Interviewer: The target is a conserved phage C-terminal domain-containing protein from Lactobacillus helveticus, possibly just one domain of it.

Its sequence: AYNGFNLDYQVDQLHKMLNSKTGKHYPITNQRPLIEQRLKEGFTLYDFEKAIDYLIQHQQEISLNDLIVHLPDYLNKINSN

The starting antibody Fv: VH: QVQLVQSGAEVKKPGSSVKVSCKASGGTISDFLLSWVRQAPGQGLEWMGWIRPKYGLTNYAQKFQGRVIITADESSNTAYMELNSLKSEDTAVYYCAKAALFEYYGGKLVDEEVEDIWGQGTMVTVSS VL: DIVLTQTPLSLPVSLGDQASISCRSSQSLVDYGGNTFLHWYLQKPGQSPKLLIYKVSNRASGVPDRFSGSGSGTDFTLKISRVEAEDLGVYFCSQTDFSFTLTFGAGTKLELK

Predicted complex (target, then binder):
């Protein structure tokens, strides 16, 4: 089995970050495996933070699923400006 | 009971590369987050990067990006740090370290045993 | 990038003195779960650094109770209530962020007057 204790920490930090920045209470249980997969691909909590801040700055409502699935696309937009 | 034993001192010329090994015992390196930290003579500690062997992930300090390569070999339970294009400023003691660990279960930190483990250090001298 | 600023850089003492070392962070070290991963190390001459205090105020195993840590947010302090000869060396503060990068302060050398 994977050493899940660091992944659990990072997923829980992302969850708290998202709730704190948006003022909402996102359900996360169904998305946890997708978040873990992004982290295993080498994306960081800083990458998620940038994407969340970008979406808030552009006054877009955040869907957790869309954030995870389109994380690379958001980062490309951020890096190209 | 985790121990980290590093390879011996090296003397290198500018422009060359060095590869320092860090062999673990009493634990499996695949389960670690293993950092490399260096210390020039009379100077402070400088983080170079970490490796998470289980996921094949590395993270390098920006100062060393492009010059440092951190790897692990699970079959020998050994991590490696390679520093390329050496300069005299790279003269330092290089440490591998398994940082102080906090277990994370059920959404909370569990402080079971908090003592980080450092290798003994490897002196790398770069001289013309 | 997080910068840790230690003061003083050199702290001359007599044995038995109280010593106090400051570490200031360029930004808050509190993570989203309320954790603060700010640590203190002692490095004696010719040795690897050794953990003294973890998460601001918790003593590592085997560390005498004359060592104490305090602080929050950006301002942190290590105190030694009565300095002994074995306490001499260089003290570093360190932080671990939520992506597990490390930052060290420049160090404070505790030395005899």
């Amino acid at each position: 089995a994977y050493n899940g204790f660091n992944l659990d920490y990072q997923v829980d930090q992302l969850h708290k970050m998202l709730n704190s920045k948006t003022g909402k209470h996102y359900p996360i249980t169904n998305q946890r495996p997708l978040i873990e997969q992004r982290l295993k691909e080498g994306f960081t909590l800083y990458d998620f933070e940038k994407a969340i801040d970008y979406l808030i700055q552009h006054q877009q409502e955040i869907s957790l699923n869309d954030l995870i699935v389109h994380l690379p696309d958001y980062l490309n937009k951020i890096n190209s400006n | 009971q985790v121990q980290l034993v590093q390879s011996g001192a090296e003397v290198k010329k500018p422009g060359s590369s060095v590869k320092v090994s860090c062999k673990a015992s009493g634990g499996t390196i695949s389960d670690f987050l293993l950092s490399w930290v260096r210390q020039a003579p009379g100077q402070g500690l400088e983080w170079m990067g970490w490796i998470r062997p289980k996921y094949g992930l590395t993270n390098y300090a920006q100062k060393f990006q492009g010059r440092v390569i951190i790897t692990a070999d699970e079959s020998s339970n050994t991590a490696y740090m390679e520093l390329n294009s050496l300069k005299s400023e790279d003269t330092a003691v290089y440490y591998c370290a398994k940082a102080a660990l906090f277990e994370y279960y059920g959404g909370k930190l569990v402080d079971e045993e908090v003592e980080d483990i450092w290798g003994q250090g490897t002196m790398v001298t770069v001289s013309s | 990038d997080i910068v840790l600023t230690q003061t003083p850089l050199s702290l001359p003492v007599s044995l038995g003195d109280q010593a106090s070392i400051s570490c200031r962070s360029s930004q808050s070290l509190v993570d989203y779960g309320g954790n603060t991963f700010l640590h203190w190390y002692l490095q004696k001459p010719g040795q690897s650094p050794k953990l003294l205090i973890y998460k601001v105020s918790n003593r590592a195993s085997g560390v005498p109770d004359r060592f104490s840590g305090s602080g929050s947010g950006t301002d942190f302090t290590l105190k030694i209530s009565r300095v002994e000869a074995e306490d001499l060396g260089v003290y570093f503060c360190s932080q671990t962020d939520f992506s597990f990068t490390l930052t060290f302060g420049a160090g404070t050398k505790l030395e005899l007057k």

How does this design sit?

Designer: Mostly on its light chain. Numbering each chain sequentially, light-chain CDR-L1 and CDR-L3 cover the target's helical Tyr9, Gln13, Met17 and Tyr46. Heavy-chain Tyr55 rests against target Leu7 and Lys40, and heavy-chain Tyr104 hydrogen-bonds to target Asp12. All structures and outcomes here are computed, not measured.

Interviewer: Is binding preserved, improved or reduced following light-chain Phe37Ser and Phe100Ile?

Designer: Greatly reduced, in the prediction. Both phenylalanines lie against target Tyr9. The serine makes no steady contact, the isoleucine meets target Tyr46 instead, and the binder shifts. Losing aromatic cover probably hurts, though neither mutation is isolated.

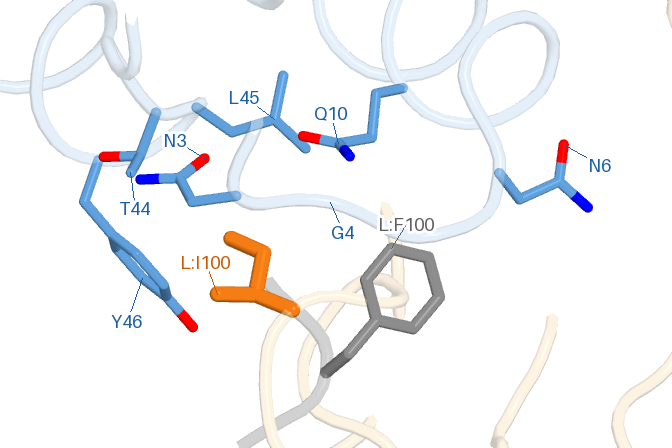
Light-chain Phe100Ile near target Gln10, Thr44 and Tyr46, with the old side chain gray, the new one orange and target residues blue. Throughout, dashed lines are the polar contacts of just the one model drawn; the text follows the consensus of the predictions, so the two can differ.

Interviewer: How would light-chain Phe100Tyr alone change engagement?

Designer: Predicted engagement weakens sharply. The phenylalanine sits against target Tyr9 and Gln10, yet adding a hydroxyl leaves no reliable binding arrangement. The contacts don't reveal why.

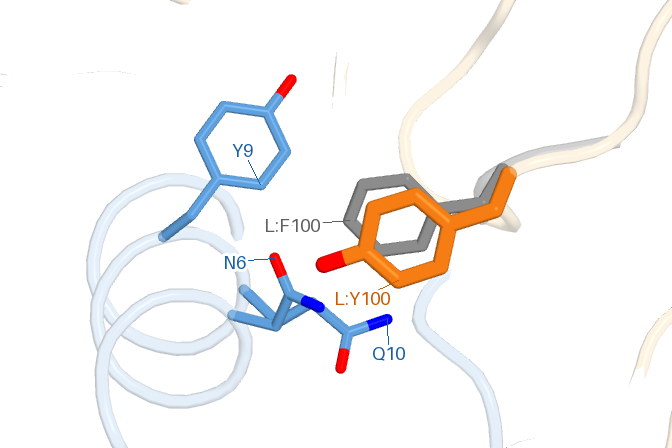
Light-chain Phe100Tyr, laid onto the earlier pose, beside target Asn6, Tyr9 and Gln10.

Interviewer: If I combine light-chain Phe100Tyr with heavy-chain Ser30Asn, Leu33Asp and Phe102Tyr, does binding go down?

Designer: No, predicted binding goes up, and this mutant becomes the baseline. Light-chain Tyr100 now nestles against target Phe5 and Thr44, hydrogen-bonding to Gln10 and the Leu45 backbone. Heavy-chain Asp33 and Tyr102 add hydrogen bonds to target Asn3 and Tyr2, where their predecessors offered little; heavy-chain Asn30 makes no lasting contact. The light-chain tyrosine's effect seems to depend on its company.

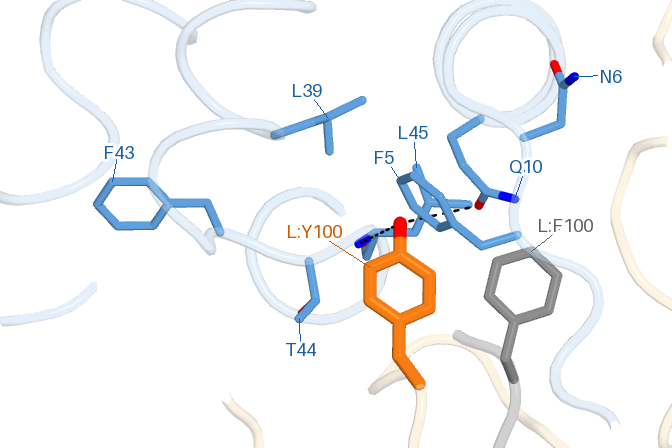
Light-chain Phe100Tyr among target Phe5, Gln10, Thr44 and Leu45.

Interviewer: Is binding preserved, improved or reduced following heavy-chain Ala100Gly and Tyr102Phe?

Designer: Preserved, by the prediction, so the baseline stays. Both positions let go of target Tyr2, and the phenylalanine settles against target Tyr9. Those Tyr2 contacts appear replaceable.

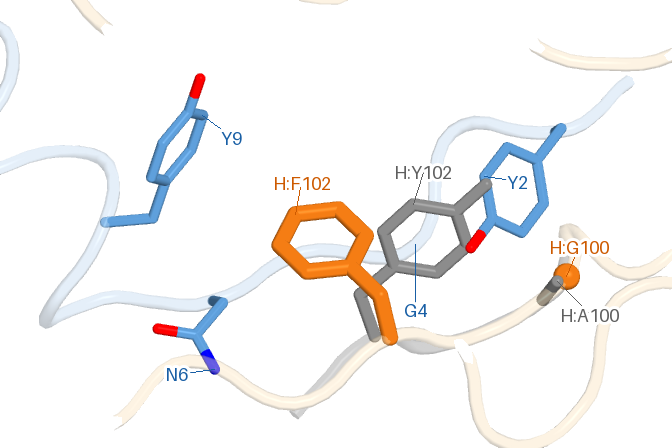
Heavy-chain Tyr102Phe and Ala100Gly near target Tyr2, Asn6 and Tyr9.

Interviewer: How would heavy-chain Ala99Gly with light-chain Gly33Ile change engagement?

Designer: It strengthens predicted engagement, and both carry forward. Light-chain Gly33 only grazes the target helix, whereas isoleucine fits against its Tyr9, Asp12, Gln13 and Lys16. Heavy-chain Gly99 gives up faint contact with target Ala1 and Asn3. Filling space along the helix plausibly helps, but the binder also moves, and the credit can't be divided.

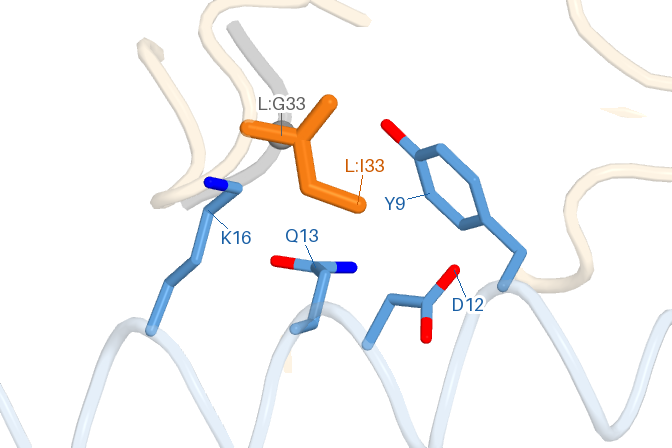
Light-chain Gly33Ile beside target Tyr9, Asp12, Gln13 and Lys16.

Interviewer: If I introduce heavy-chain Asp33Leu and light-chain Tyr100Phe, does binding go down?

Designer: No, it's predicted to hold steady, and we keep the baseline. The phenylalanine loses the hydrogen bond to target Gln10 but stays against Phe5. The leucine reaches target Gly4, where the aspartate had become idle. As the binder shifts, heavy-chain Tyr104 bonds to target Asp12, perhaps offsetting backbone bonds lost by light-chain Phe98.

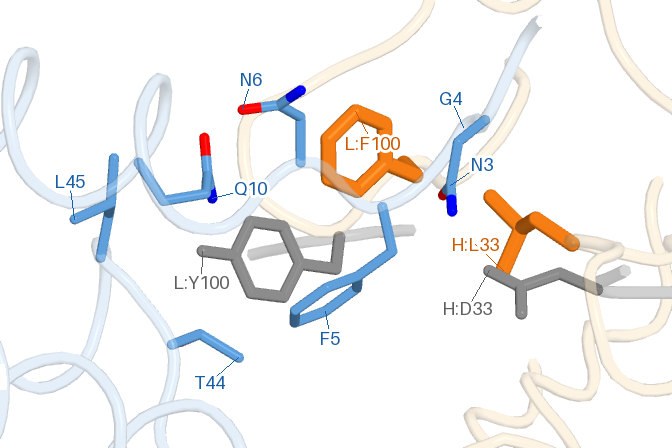
Light-chain Tyr100Phe and heavy-chain Asp33Leu near target Gly4, Phe5 and Gln10.

Interviewer: Is binding preserved, improved or reduced following light-chain Phe98Leu?

Designer: Improved, in the prediction, giving a new baseline. Leucine keeps the packing and backbone hydrogen bonds with target Leu45 and Tyr46, while releasing Met17 and Glu49. Light-chain Tyr32 gains a hydrogen bond to that glutamate, so the smaller side chain may be making room for it.

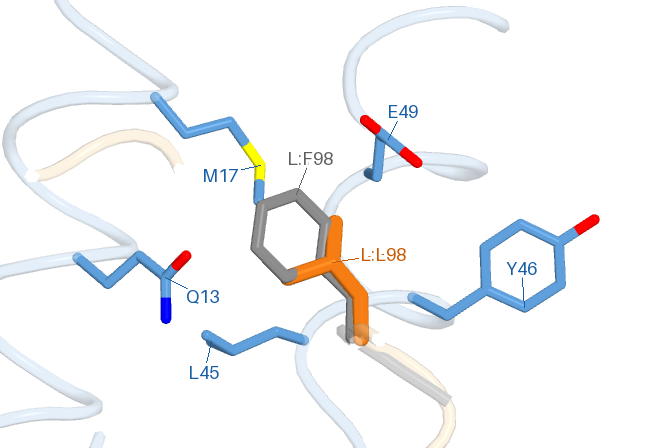
Light-chain Phe98Leu among target Met17, Leu45, Tyr46 and Glu49.

Interviewer: How would light-chain Tyr100Gln change engagement?

Designer: Predicted engagement is about unchanged, and tyrosine stays. Glutamine still reaches target Phe5 and Thr44, though it loses Gln10 and the bond to the Leu45 backbone. A ring apparently isn't essential in this setting.

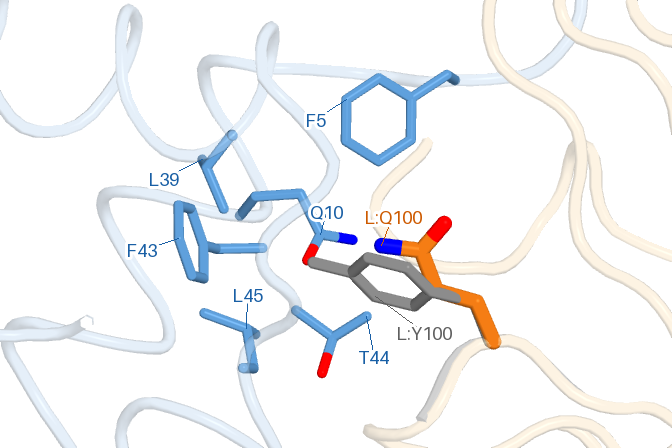
Light-chain Tyr100Gln near target Phe5, Gln10, Thr44 and Leu45.

Interviewer: If I introduce light-chain Asp31Leu, does binding go down?

Designer: Yes, predicted binding drops steeply, with no dependable placement on the target. The aspartate hydrogen-bonds to target Tyr9 and touches Gln13. Leucine is similar in size, but its side chain cannot form that bond, which likely matters.

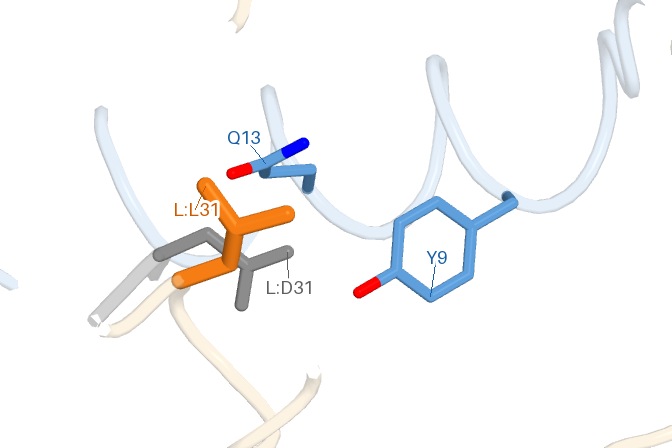
Light-chain Asp31Leu, laid onto the earlier pose, beside target Tyr9 and Gln13.

Interviewer: Is binding preserved, improved or reduced following light-chain Tyr32Arg?

Designer: Greatly reduced, as modelled. The tyrosine lies across target Gln13, Lys16 and Met17 and hydrogen-bonds to Glu49. Arginine could in principle pair with that glutamate, but no convincing complex emerges, suggesting that opposite charge can't replace the ring's fit.

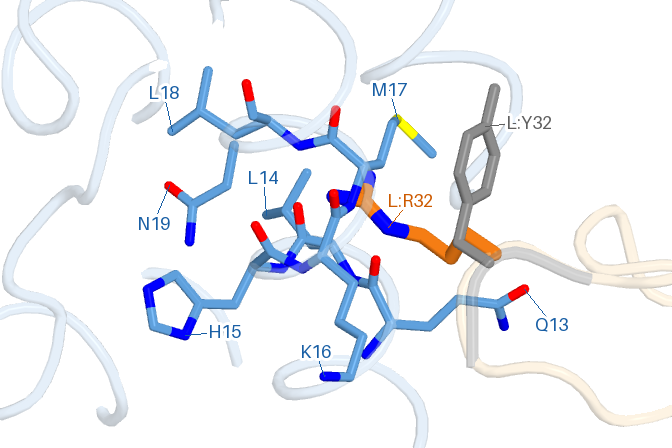
Light-chain Tyr32Arg, laid onto the earlier pose, beside target Gln13, Lys16 and Met17.

Interviewer: How would light-chain Asp31Lys change engagement?

Designer: It weakens predicted engagement severely, again leaving the placement uncertain. Lysine is polar, but longer, positive and unable to accept a hydrogen bond from target Tyr9. Together with the leucine mutant, this points to a need for a short acceptor.

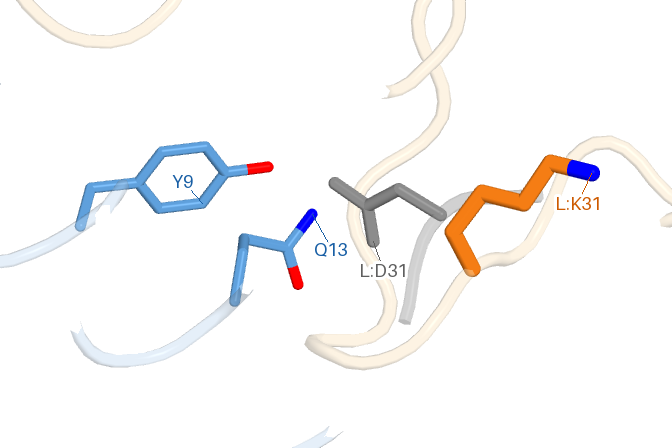
Light-chain Asp31Lys with target Tyr9 and Gln13.

Interviewer: If I introduce light-chain Tyr32Leu, does binding go down?

Designer: Yes, the predicted drop is large. Leucine still touches target Gln13 and Met17, but loses Lys16 and the hydrogen bonds to Gln13 and Glu49, and the binder shifts. Tyrosine seems to suit this site by supplying both a broad ring and a hydroxyl.

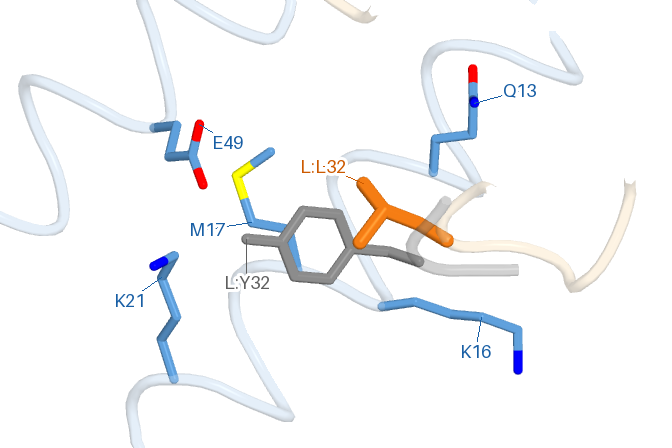
Light-chain Tyr32Leu near target Gln13, Lys16, Met17 and Glu49.

Interviewer: Is binding preserved, improved or reduced following heavy-chain Tyr55Val, Lys98Tyr and Gly107Gln with light-chain Tyr100Ser?

Designer: Much reduced, in the prediction. Heavy-chain Val55 loses target Leu7 and Lys40, and light-chain Ser100 keeps only target Phe5. Heavy-chain Tyr98 gains packing against target Asn3, while heavy-chain Gln107 holds nothing steadily. Shrinking two interface tyrosines may be the cost, but four mutations and a shifted pose prevent assigning blame.

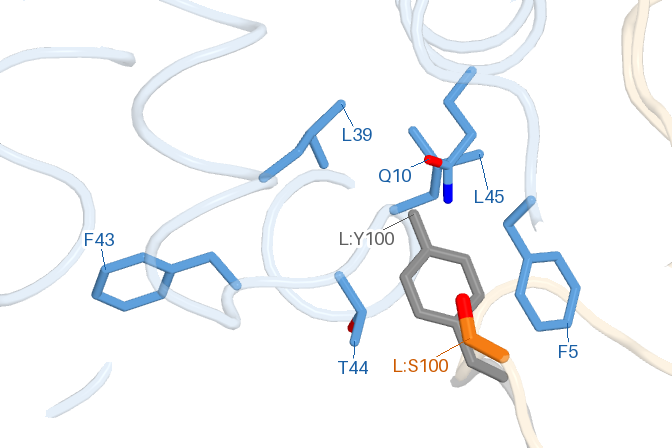
Light-chain Tyr100Ser near target Phe5, Gln10, Thr44 and Leu45.

Interviewer: How would heavy-chain Asp33Leu and Gly99Ala with light-chain Leu98Phe and Tyr100Phe change engagement?

Designer: These reversions weaken predicted engagement. Heavy-chain Leu33 trades a hydrogen bond to target Tyr2 for contact with Phe5, and heavy-chain Ala99 merely brushes the target. Both light-chain positions lose their hydrogen bonds to the target backbone around Leu45. The result fits the earlier preference for light-chain Leu98, without isolating it.

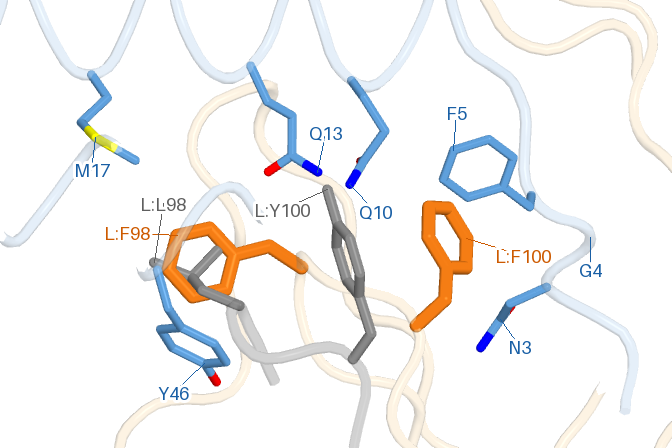
Light-chain Leu98Phe and Tyr100Phe near target Phe5, Gln10, Gln13 and Tyr46.

Interviewer: If I introduce heavy-chain Asp31Arg and Phe32Gln, does binding go down?

Designer: Yes, predicted binding falls sharply, and no trustworthy pose remains. In the baseline, heavy-chain Asp31 bonds backbone to backbone with target Asn3, and heavy-chain Phe32 hardly meets the target. Those contacts don't explain so large a loss; the shape of CDR-H1 may be disturbed.

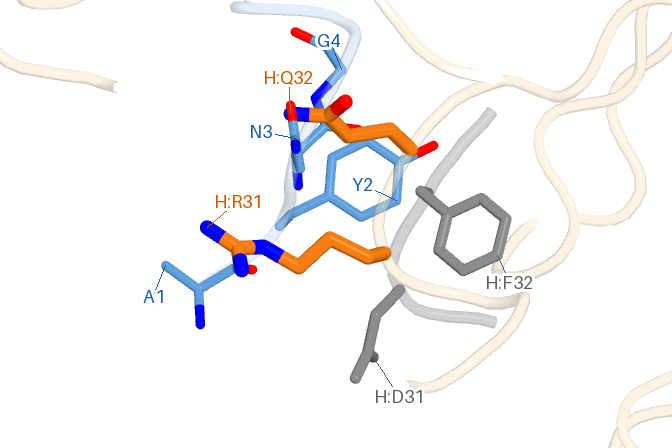
Heavy-chain Asp31Arg and Phe32Gln, laid onto the earlier pose, near target Tyr2 and Asn3.

Interviewer: Is binding preserved, improved or reduced following heavy-chain Leu57Lys?

Designer: Reduced, by the prediction. Leucine rests on target Gly42, and lysine also reaches Glu41. But the binder shifts, and heavy-chain Asp31, Asp33 and Lys54 lose their hold on target Tyr2 and Asn3, which may outweigh the added contact.

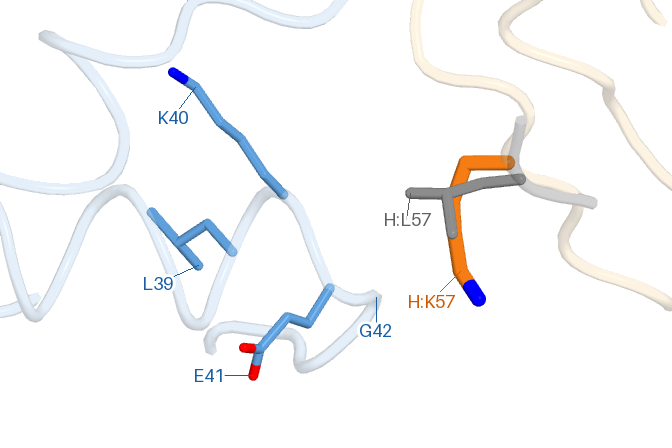
Heavy-chain Leu57Lys beside target Lys40, Glu41 and Gly42.

Interviewer: Which design comes out best overall?

Designer: The baseline carrying heavy-chain Ser30Asn, Leu33Asp, Ala99Gly and Phe102Tyr with light-chain Gly33Ile, Phe98Leu and Phe100Tyr. It is predicted to bind far better than the start, with a confidently modelled interface.

Its sequence: VH: QVQLVQSGAEVKKPGSSVKVSCKASGGTINDFDLSWVRQAPGQGLEWMGWIRPKYGLTNYAQKFQGRVIITADESSNTAYMELNSLKSEDTAVYYCAKGALYEYYGGKLVDEEVEDIWGQGTMVTVSS VL: DIVLTQTPLSLPVSLGDQASISCRSSQSLVDYIGNTFLHWYLQKPGQSPKLLIYKVSNRASGVPDRFSGSGSGTDFTLKISRVEAEDLGVYFCSQTDLSYTLTFGAGTKLELK

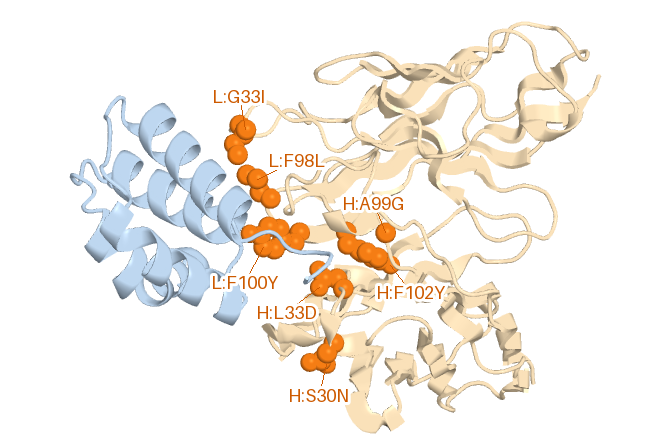
The final complex, with the target pale blue, the binder pale orange and side chains that differ from the start as orange spheres.

Interviewer: What does this target want from a binder?

Designer: The predictions favor a close light-chain fit along the target helix from Tyr9 to Met17. That means a short acceptor, light-chain Asp31, for target Tyr9, and a ring with a hydroxyl, light-chain Tyr32, spanning target Met17 and Glu49. Light-chain Ile33 and Phe37 add nonpolar cover, though neither is tested alone. Against target Leu45 and Tyr46, light-chain position 98 does better with leucine than phenylalanine. Light-chain position 100 depends on context, accepting tyrosine or glutamine beside target Phe5 in the improved design.

The heavy chain holds the target's N-terminal loop through Asp31, Asp33, Arg52, Lys54 and Tyr105, and the patch around target Lys40 through Tyr55 and Leu57. The predictions argue against stripping several interface aromatics at once, against leucine at light-chain 31 or 32, and against long positive side chains at those positions or heavy-chain 57, even with a target glutamate nearby.